# Editing a nanobody against a Collinsella helix-turn-helix domain protein

Target, a helix-turn-helix domain protein from Collinsella (possibly a single domain of it): METTLYIDVCQRLGNTVRCWRVDNGFNKIDFCLMARISRPLLDKIESGQANVTISTLARLAEAMDMDVPDLFL

Starting binder, a 118-residue nanobody: QVQLQESGGGLVQAGGSLRLSCAASGTDFIMDVMGWYRQAPGKERELVAGIDDGGSTSYADSVKSRFTISRDNAKNTVYLQMNSLKPEDTAVYYCAAIAANPGSDFYWGQGTQVTVSS

The site combined the target's nonpolar I29, C32, L33 and I37 with its polar N27, D30 and S38 and its arginines R36, R39 and R59. The nanobody met it with all three CDR loops and with framework residues Y37 and L47. Numbering is sequential along each chain and follows no antibody scheme.

Nothing here was measured: all structures and binding effects are computational predictions. Each trial was built on the best design so far, called the reference, and compared with it.

## CDR1 and CDR2

Trial 1 made the edits D32→T, D52→S and S58→N. Binder D32 had rested against target S38 and R39 and hydrogen-bonded to the R39 backbone. Binder D52 had formed a salt bridge with target R39, binder S58 had hydrogen-bonded to target N27 and D30, and both had touched target I29. Grafting these edits onto the starting design greatly loosened its predicted grip, and they were dropped. No reliable bound structure emerged. Losing both acids near the target's arginine was a plausible cause, though no edit was isolated.

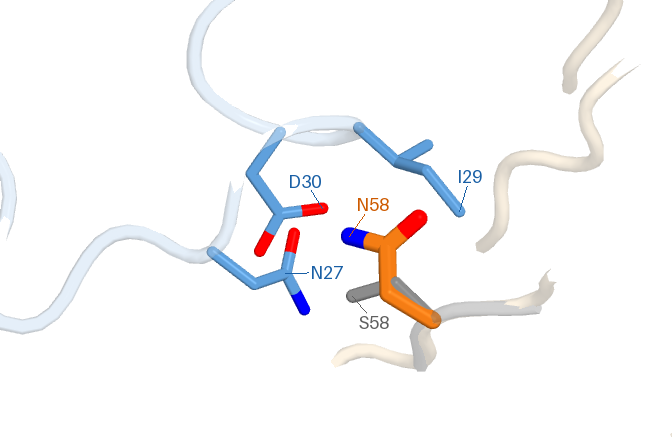
S58→N, with the variant laid onto the earlier design's pose beside target N27, I29 and D30 (old side chain gray, new orange, target residues blue). These views use one predicted model apiece and draw its polar contacts as dashes; a bond that most other predictions lack is treated as absent in the text.

Trial 2 combined V33→F, D52→E and S58→A. Binder V33 had sat against target C32 and L33, while binder D52 and S58 made the contacts just described. Seemingly, the variant's predicted affinity was far lower than the reference's. Its position on the target was uncertain. The phenyl ring may have crowded the interface, the longer acid may have misplaced the salt bridge, and alanine lacked serine's hydroxyl.

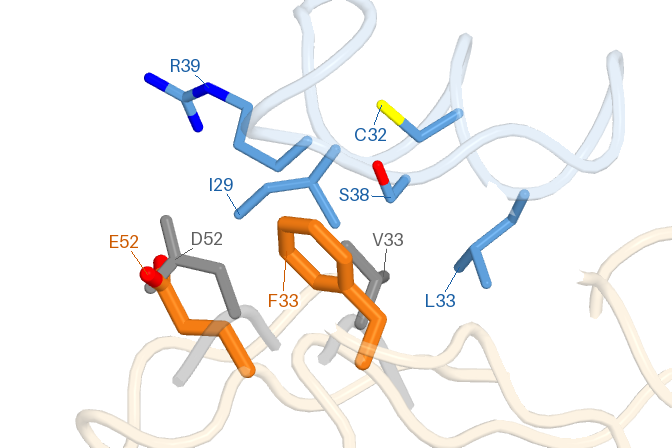
V33→F and D52→E with target I29, C32, L33, S38 and R39.

## The loops around target S38 and R39

Trial 3 made S104→Q in CDR3, where serine had touched target I37 and hydrogen-bonded to the backbone of target S38. Our calculations indicated that the edit favored complex formation, and the variant became the reference. Glutamine kept those contacts, added a hydrogen bond to the target's S38 side chain, and bonded to target R59 through its own backbone. Binder D32 stopped lying against target R39. The longer reach of the amide probably let it engage S38 more fully.

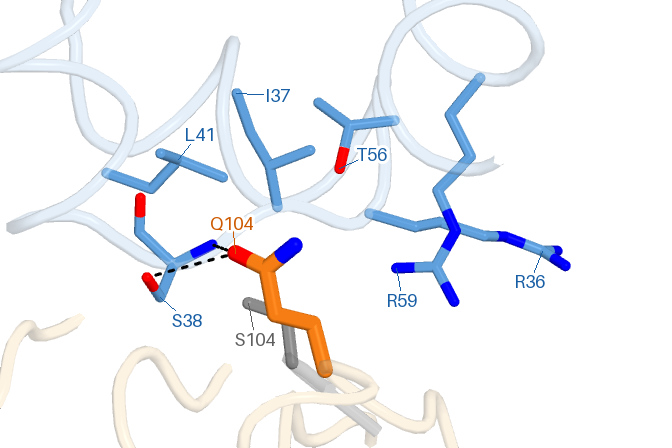
S104→Q with target R36, I37, S38, L41, T56 and R59.

Trial 4 made D32→G, I51→V and D52→N. Binder D32 had contacted target S38 and the R39 backbone, binder I51 had only grazed target I29, and binder D52 had touched I29 and paired with R39. Adding these edits to the reference sharply weakened its modelled grip. The complex could not be placed with confidence. As in trial 1, removal of both aspartates was a likely but unseparated cause.

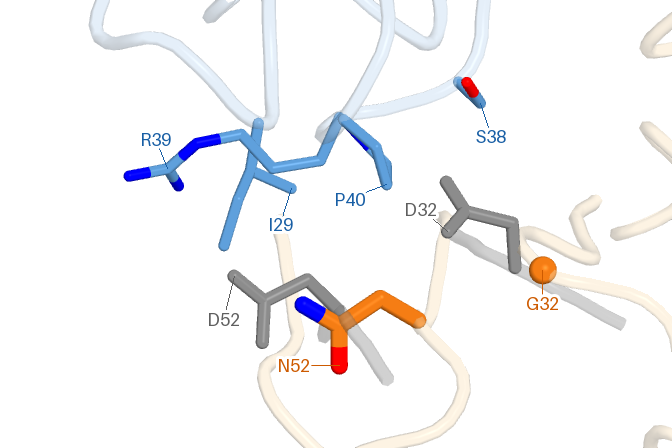
D52→N and D32→G with target I29, S38, R39 and P40.

Trial 5 changed a stretch of CDR3 with I98→V, A99→L and A100→D. Binder I98 had lain against target C32, L33, R36 and I37, and neither alanine had made a lasting contact. The variant's computed affinity appeared higher, so all three edits were carried forward. Binder V98 touched target R36, I37 and S38, while L99 remained without a steady partner. Binder D100 hydrogen-bonded to target S38 and rested against S38 and P40, and binder V33 gained contact with target R39. Aspartate is a good acceptor for a serine hydroxyl, which could explain the gain, but the credit belonged to the group.

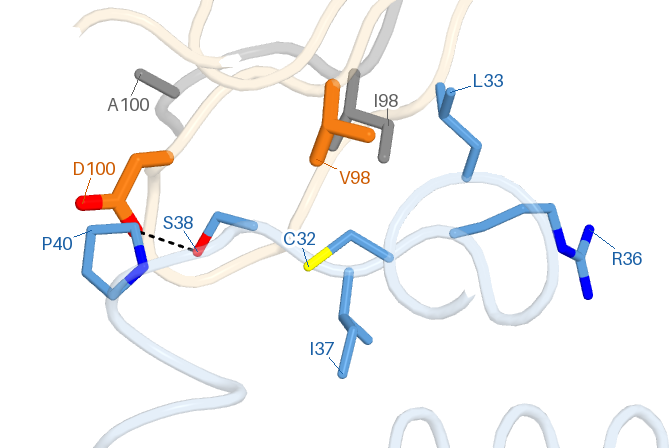
I98→V and A100→D with target C32, L33, R36, I37, S38 and P40.

Trial 6 made V98→Y, replacing the valine that met target R36, I37 and S38. The calculations indicated that this strongly disfavored complex formation, and valine stayed. Tyrosine touched target L33, R36 and I37, and new contacts elsewhere included a salt bridge from binder D100 to target K44. However, the hydrogen bonds from binder Q104 to the target's S38 backbone and from binder S58 to target N27 disappeared, as did the contact of binder L47 with target D30. The ring probably needed more room than valine or isoleucine and shifted the wider interface.

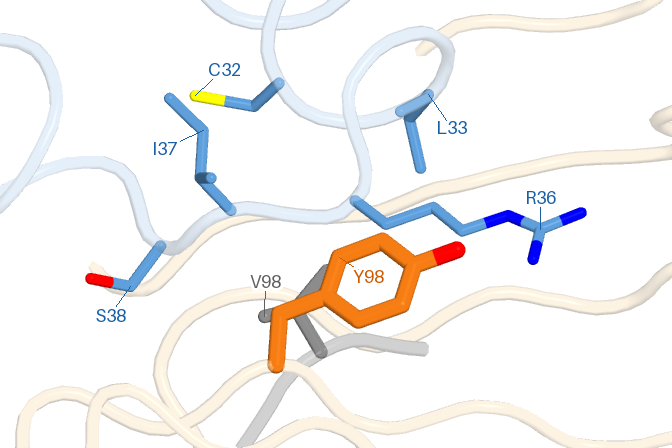
V98→Y with target C32, L33, R36, I37 and S38.

## CDR2 beside target I29 and D30

Trial 7 made S58→R, removing the serine that touched target I29 and hydrogen-bonded to N27 and D30. Grafting it onto the reference left the predicted grip about the same, and it was not kept. Arginine lay along target I29 and D30 and formed a salt bridge with D30, while binder V33 traded target R39 for I29. The new charge pair may simply have offset the lost hydrogen bonds.

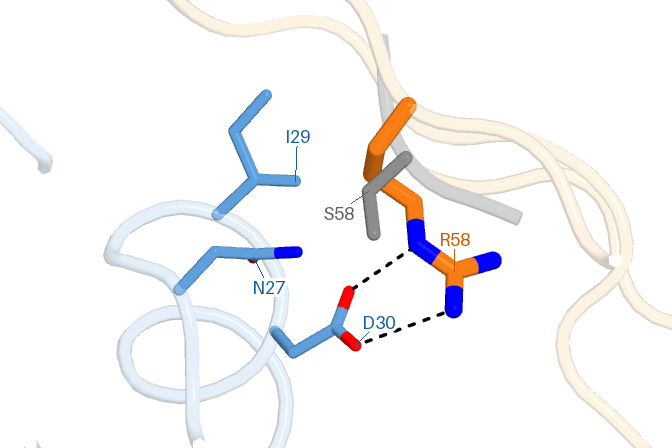
S58→R with target N27, I29 and D30.

Trial 8 made I51→M at a binder position that only brushed target I29. The variant's predicted affinity was seemingly unchanged, so isoleucine stayed. Methionine was equally peripheral, which probably explained why this hydrophobic swap mattered little.

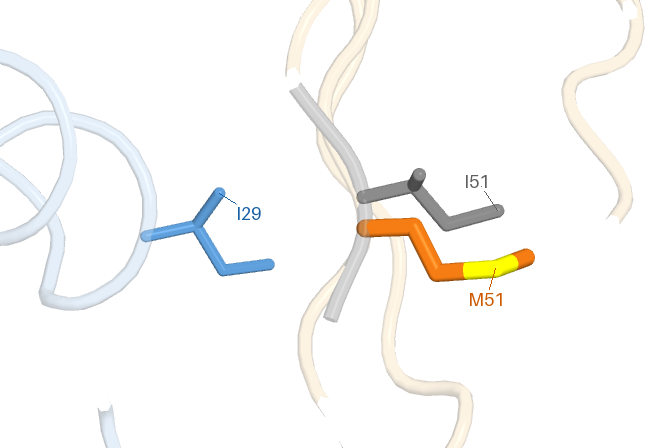
I51→M with target I29.

## The loops facing the target's arginines

Trial 9 made L99→A, G103→L and Q104→S. Binder L99 had lacked a stable contact, and G103 had skimmed target R59. Binder Q104 had hydrogen-bonded to target S38 and R59 and touched target L41. Our calculations indicated that the set strongly disfavored complex formation. Binder A99 grazed target S38, L103 and S104 bonded through their backbones to target R59, and S104 touched target I37. Position 104 had lost its bonds to S38, a likely cause given trial 3, although the other edits may have contributed.

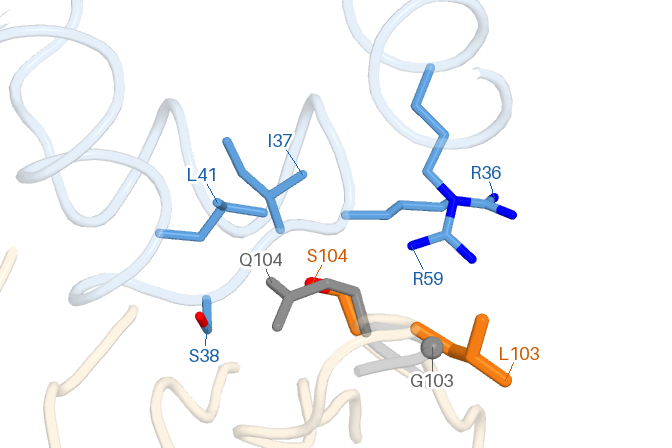
Q104→S and G103→L with target R36, I37, S38, L41 and R59.

Trial 10 made D32→A, G50→D and F106→K. Binder D32 had engaged target S38 and the R39 backbone, G50 had lightly touched target I29 and L33, and F106 had leaned on target R36. Together the edits greatly loosened the reference's predicted grip. No dependable binding arrangement was found. Each edit had a possible cost: a lost hydrogen bond, an acid beside nonpolar residues, or a lysine facing an arginine.

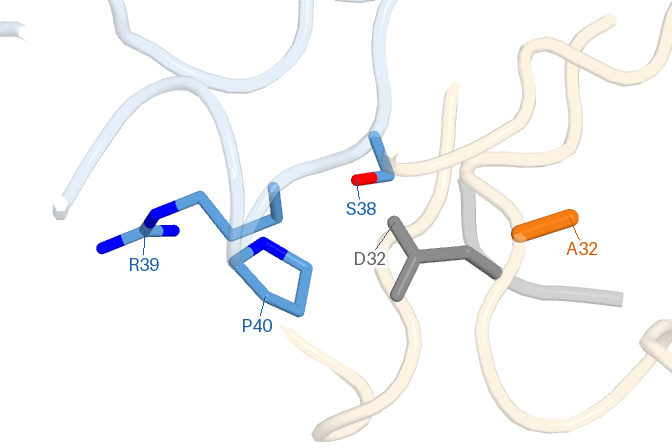
D32→A, with the variant laid onto the earlier design's pose beside target S38, R39 and P40.

## The CDR2 serines

Trial 11 made S56→D, where the binder's serine had made only glancing contact with target I29. The variant's computed affinity seemed to match the reference's, and serine was retained. Aspartate stayed just as marginal, apparently finding no partner for its charge.

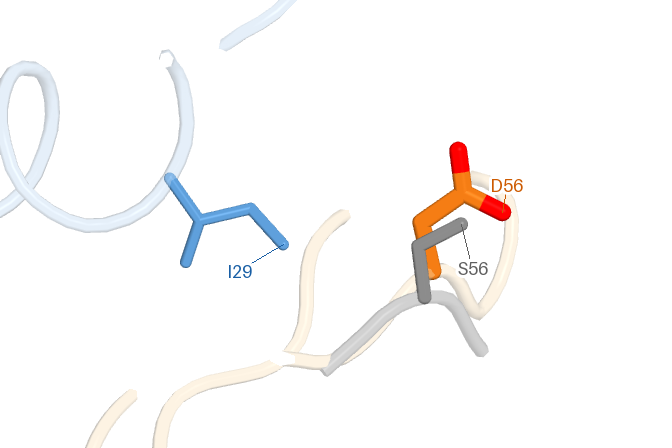
S56→D with target I29.

Trial 12 made S58→Q, again replacing the serine that met target N27, I29 and D30. Our calculations indicated that the edit was roughly neutral toward complex formation, and the reference stood. Glutamine touched the same residues and hydrogen-bonded to the side chain and backbone of target D30. Binder V33 again exchanged target R39 for I29. As with arginine, one set of polar contacts appeared to substitute for another.

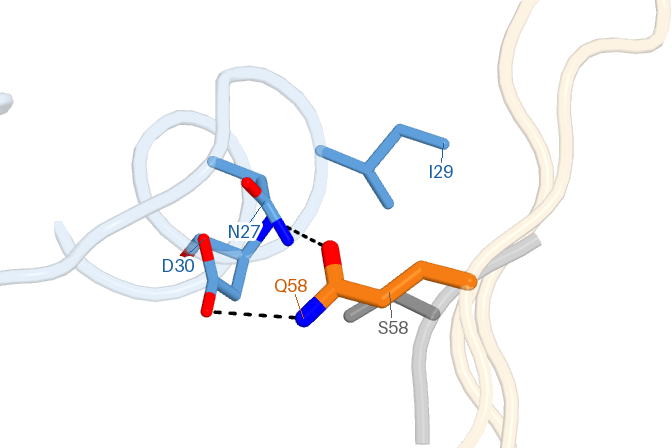
S58→Q with target N27, I29 and D30.

Trial 13 made S56→G, deleting the side chain at a position that skirted target I29. This left the modelled grip essentially unchanged and was not adopted. Glycine still grazed I29, while binder S58 lost its contact with that residue and its bond to target N27. Those interactions probably contributed little.

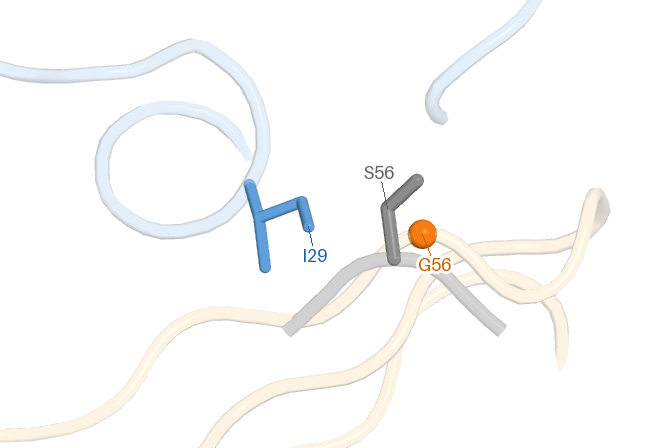
S56→G with target I29.

## CDR3 and the flanks of CDR2

Trial 14 made I51→L, G103→R and Q104→K. Binder I51 and G103 had only brushed target I29 and R59, respectively, whereas Q104 had bonded to target S38 and R59 and touched L41. Seemingly, the variant's predicted affinity was far lower. Binder L51 and R103 remained marginal, and K104 merely grazed target R36 and R59. Losing glutamine's hydrogen bonds and adding positive charge near the target's arginines were both plausible causes.

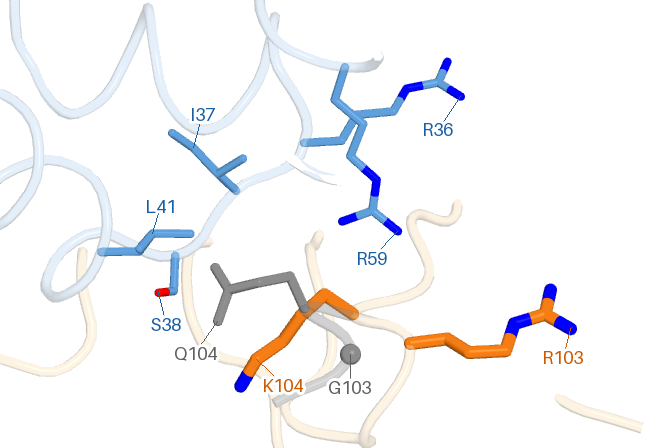
Q104→K and G103→R with target R36, I37, S38, L41 and R59.

Trial 15 made I51→F, T57→A and V98→K. Binder I51 and T57 had scarcely reached target I29, while V98 had rested against target R36, I37 and S38. The calculations indicated that the combination heavily disfavored complex formation. It gave no trustworthy bound structure. Lysine may have been too long and too positive beside target I37 and R36, though the larger residue at binder position 51 could also have hurt.

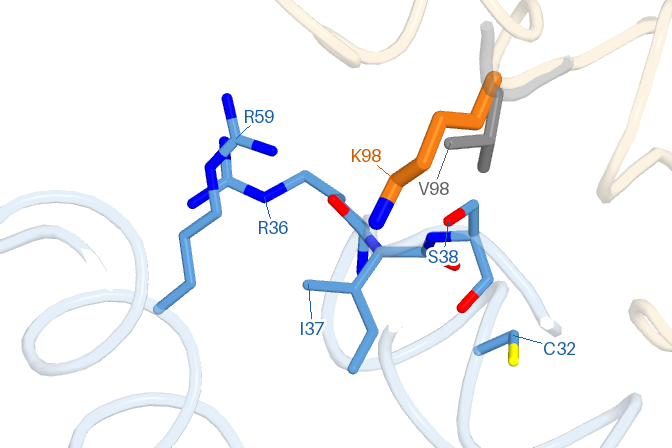
V98→K, with the variant laid onto the earlier design's pose beside target C32, R36, I37, S38 and R59.

## CDR1 and the base of CDR3

Trial 16 made D32→E. The binder's aspartate had touched target S38 and hydrogen-bonded to the R39 backbone. Grafting the edit onto the reference loosened its predicted grip, and it was dropped. Glutamate touched target S38 and P40 but lacked the backbone bond. Since the charge was preserved, the extra methylene probably moved the carboxylate out of position.

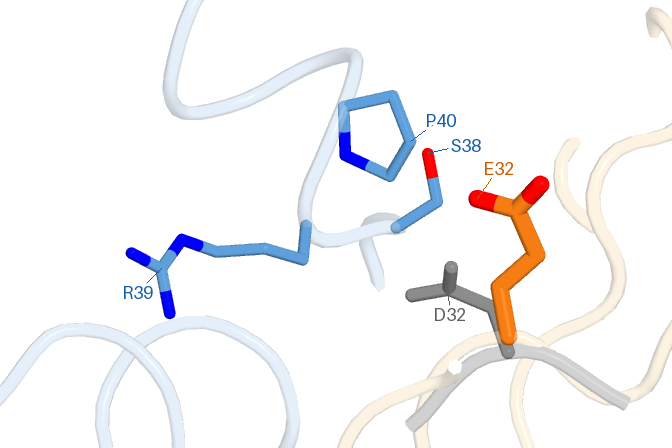
D32→E with target S38, R39 and P40.

Trial 17 made F106→I, replacing the ring that lay against target R36. The variant's computed affinity appeared far lower, so phenylalanine stayed. Isoleucine still touched R36, so the contacts alone did not explain the drop. An aromatic face can form a cation–π interaction with arginine, and that may have been what was lost.

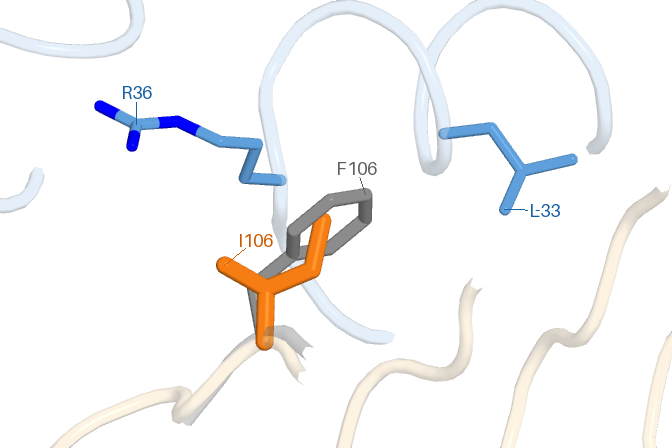
F106→I with target L33 and R36.

Trial 18 made F29→E in CDR1, where phenylalanine had held no persistent target contact. Our calculations indicated that the edit favored complex formation, and it was kept. Glutamate made no steady contact either, and binder V98 lost its contact with target R36. The contacts did not account for the gain, although long-range attraction to the target's arginines was one possibility.

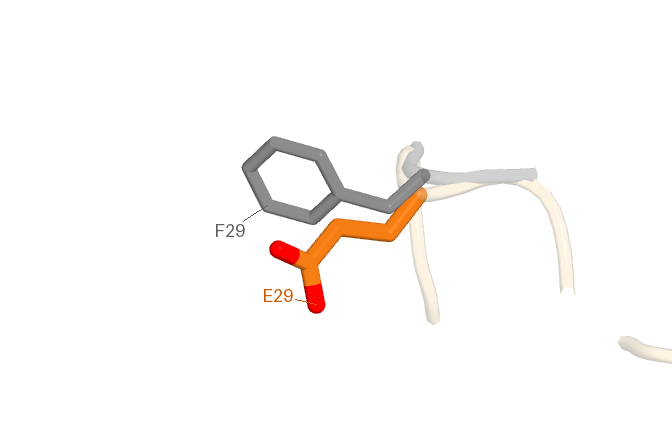
F29→E, with no target residue close enough to be drawn.

## The whole interface

The best design came from trial 18 and carried F29→E, I98→V, A99→L, A100→D and S104→Q. It was predicted to bind far better than the starting design, with a confidently modelled interface.

Final sequence: QVQLQESGGGLVQAGGSLRLSCAASGTDEIMDVMGWYRQAPGKERELVAGIDDGGSTSYADSVKSRFTISRDNAKNTVYLQMNSLKPEDTAVYYCAAVLDNPGQDFYWGQGTQVTVSS

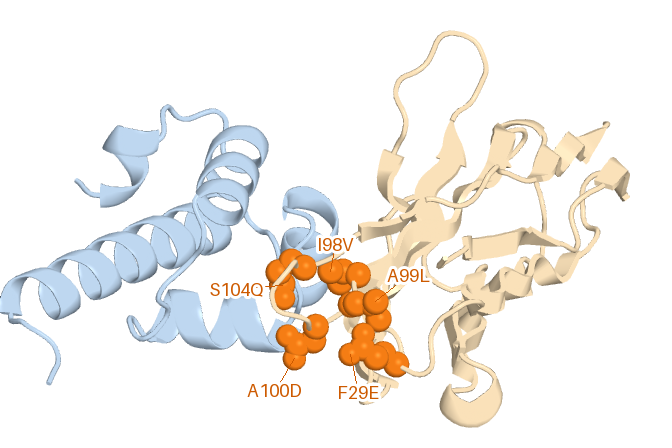
The whole final complex, with the target pale blue, the binder pale orange and side chains that differ from the start as orange spheres.

The predictions favored a binder that surrounded target S38 and R39 with well-placed polar groups. That meant aspartate rather than glutamate at binder position 32 and glutamine at 104, along with aspartates at 52 and 100, which were changed only in groups. Binder V33, Y37 and L47 covered the patch around target L33. Position 98 suited a compact hydrophobic residue beside target I37, and position 106 suited an aromatic ring against target R36. Away from direct contact, glutamate was preferred to phenylalanine at binder position 29, while position 56 tolerated aspartate or glycine and position 58 accepted several polar side chains.

The predictions argued against a bulky ring at binder position 98 and against isoleucine at 106. Less directly, because the evidence came from combined edits, they argued against removing the acids near target R39 or placing positive charge at binder positions 98, 103, 104 and 106, close to the target's arginines.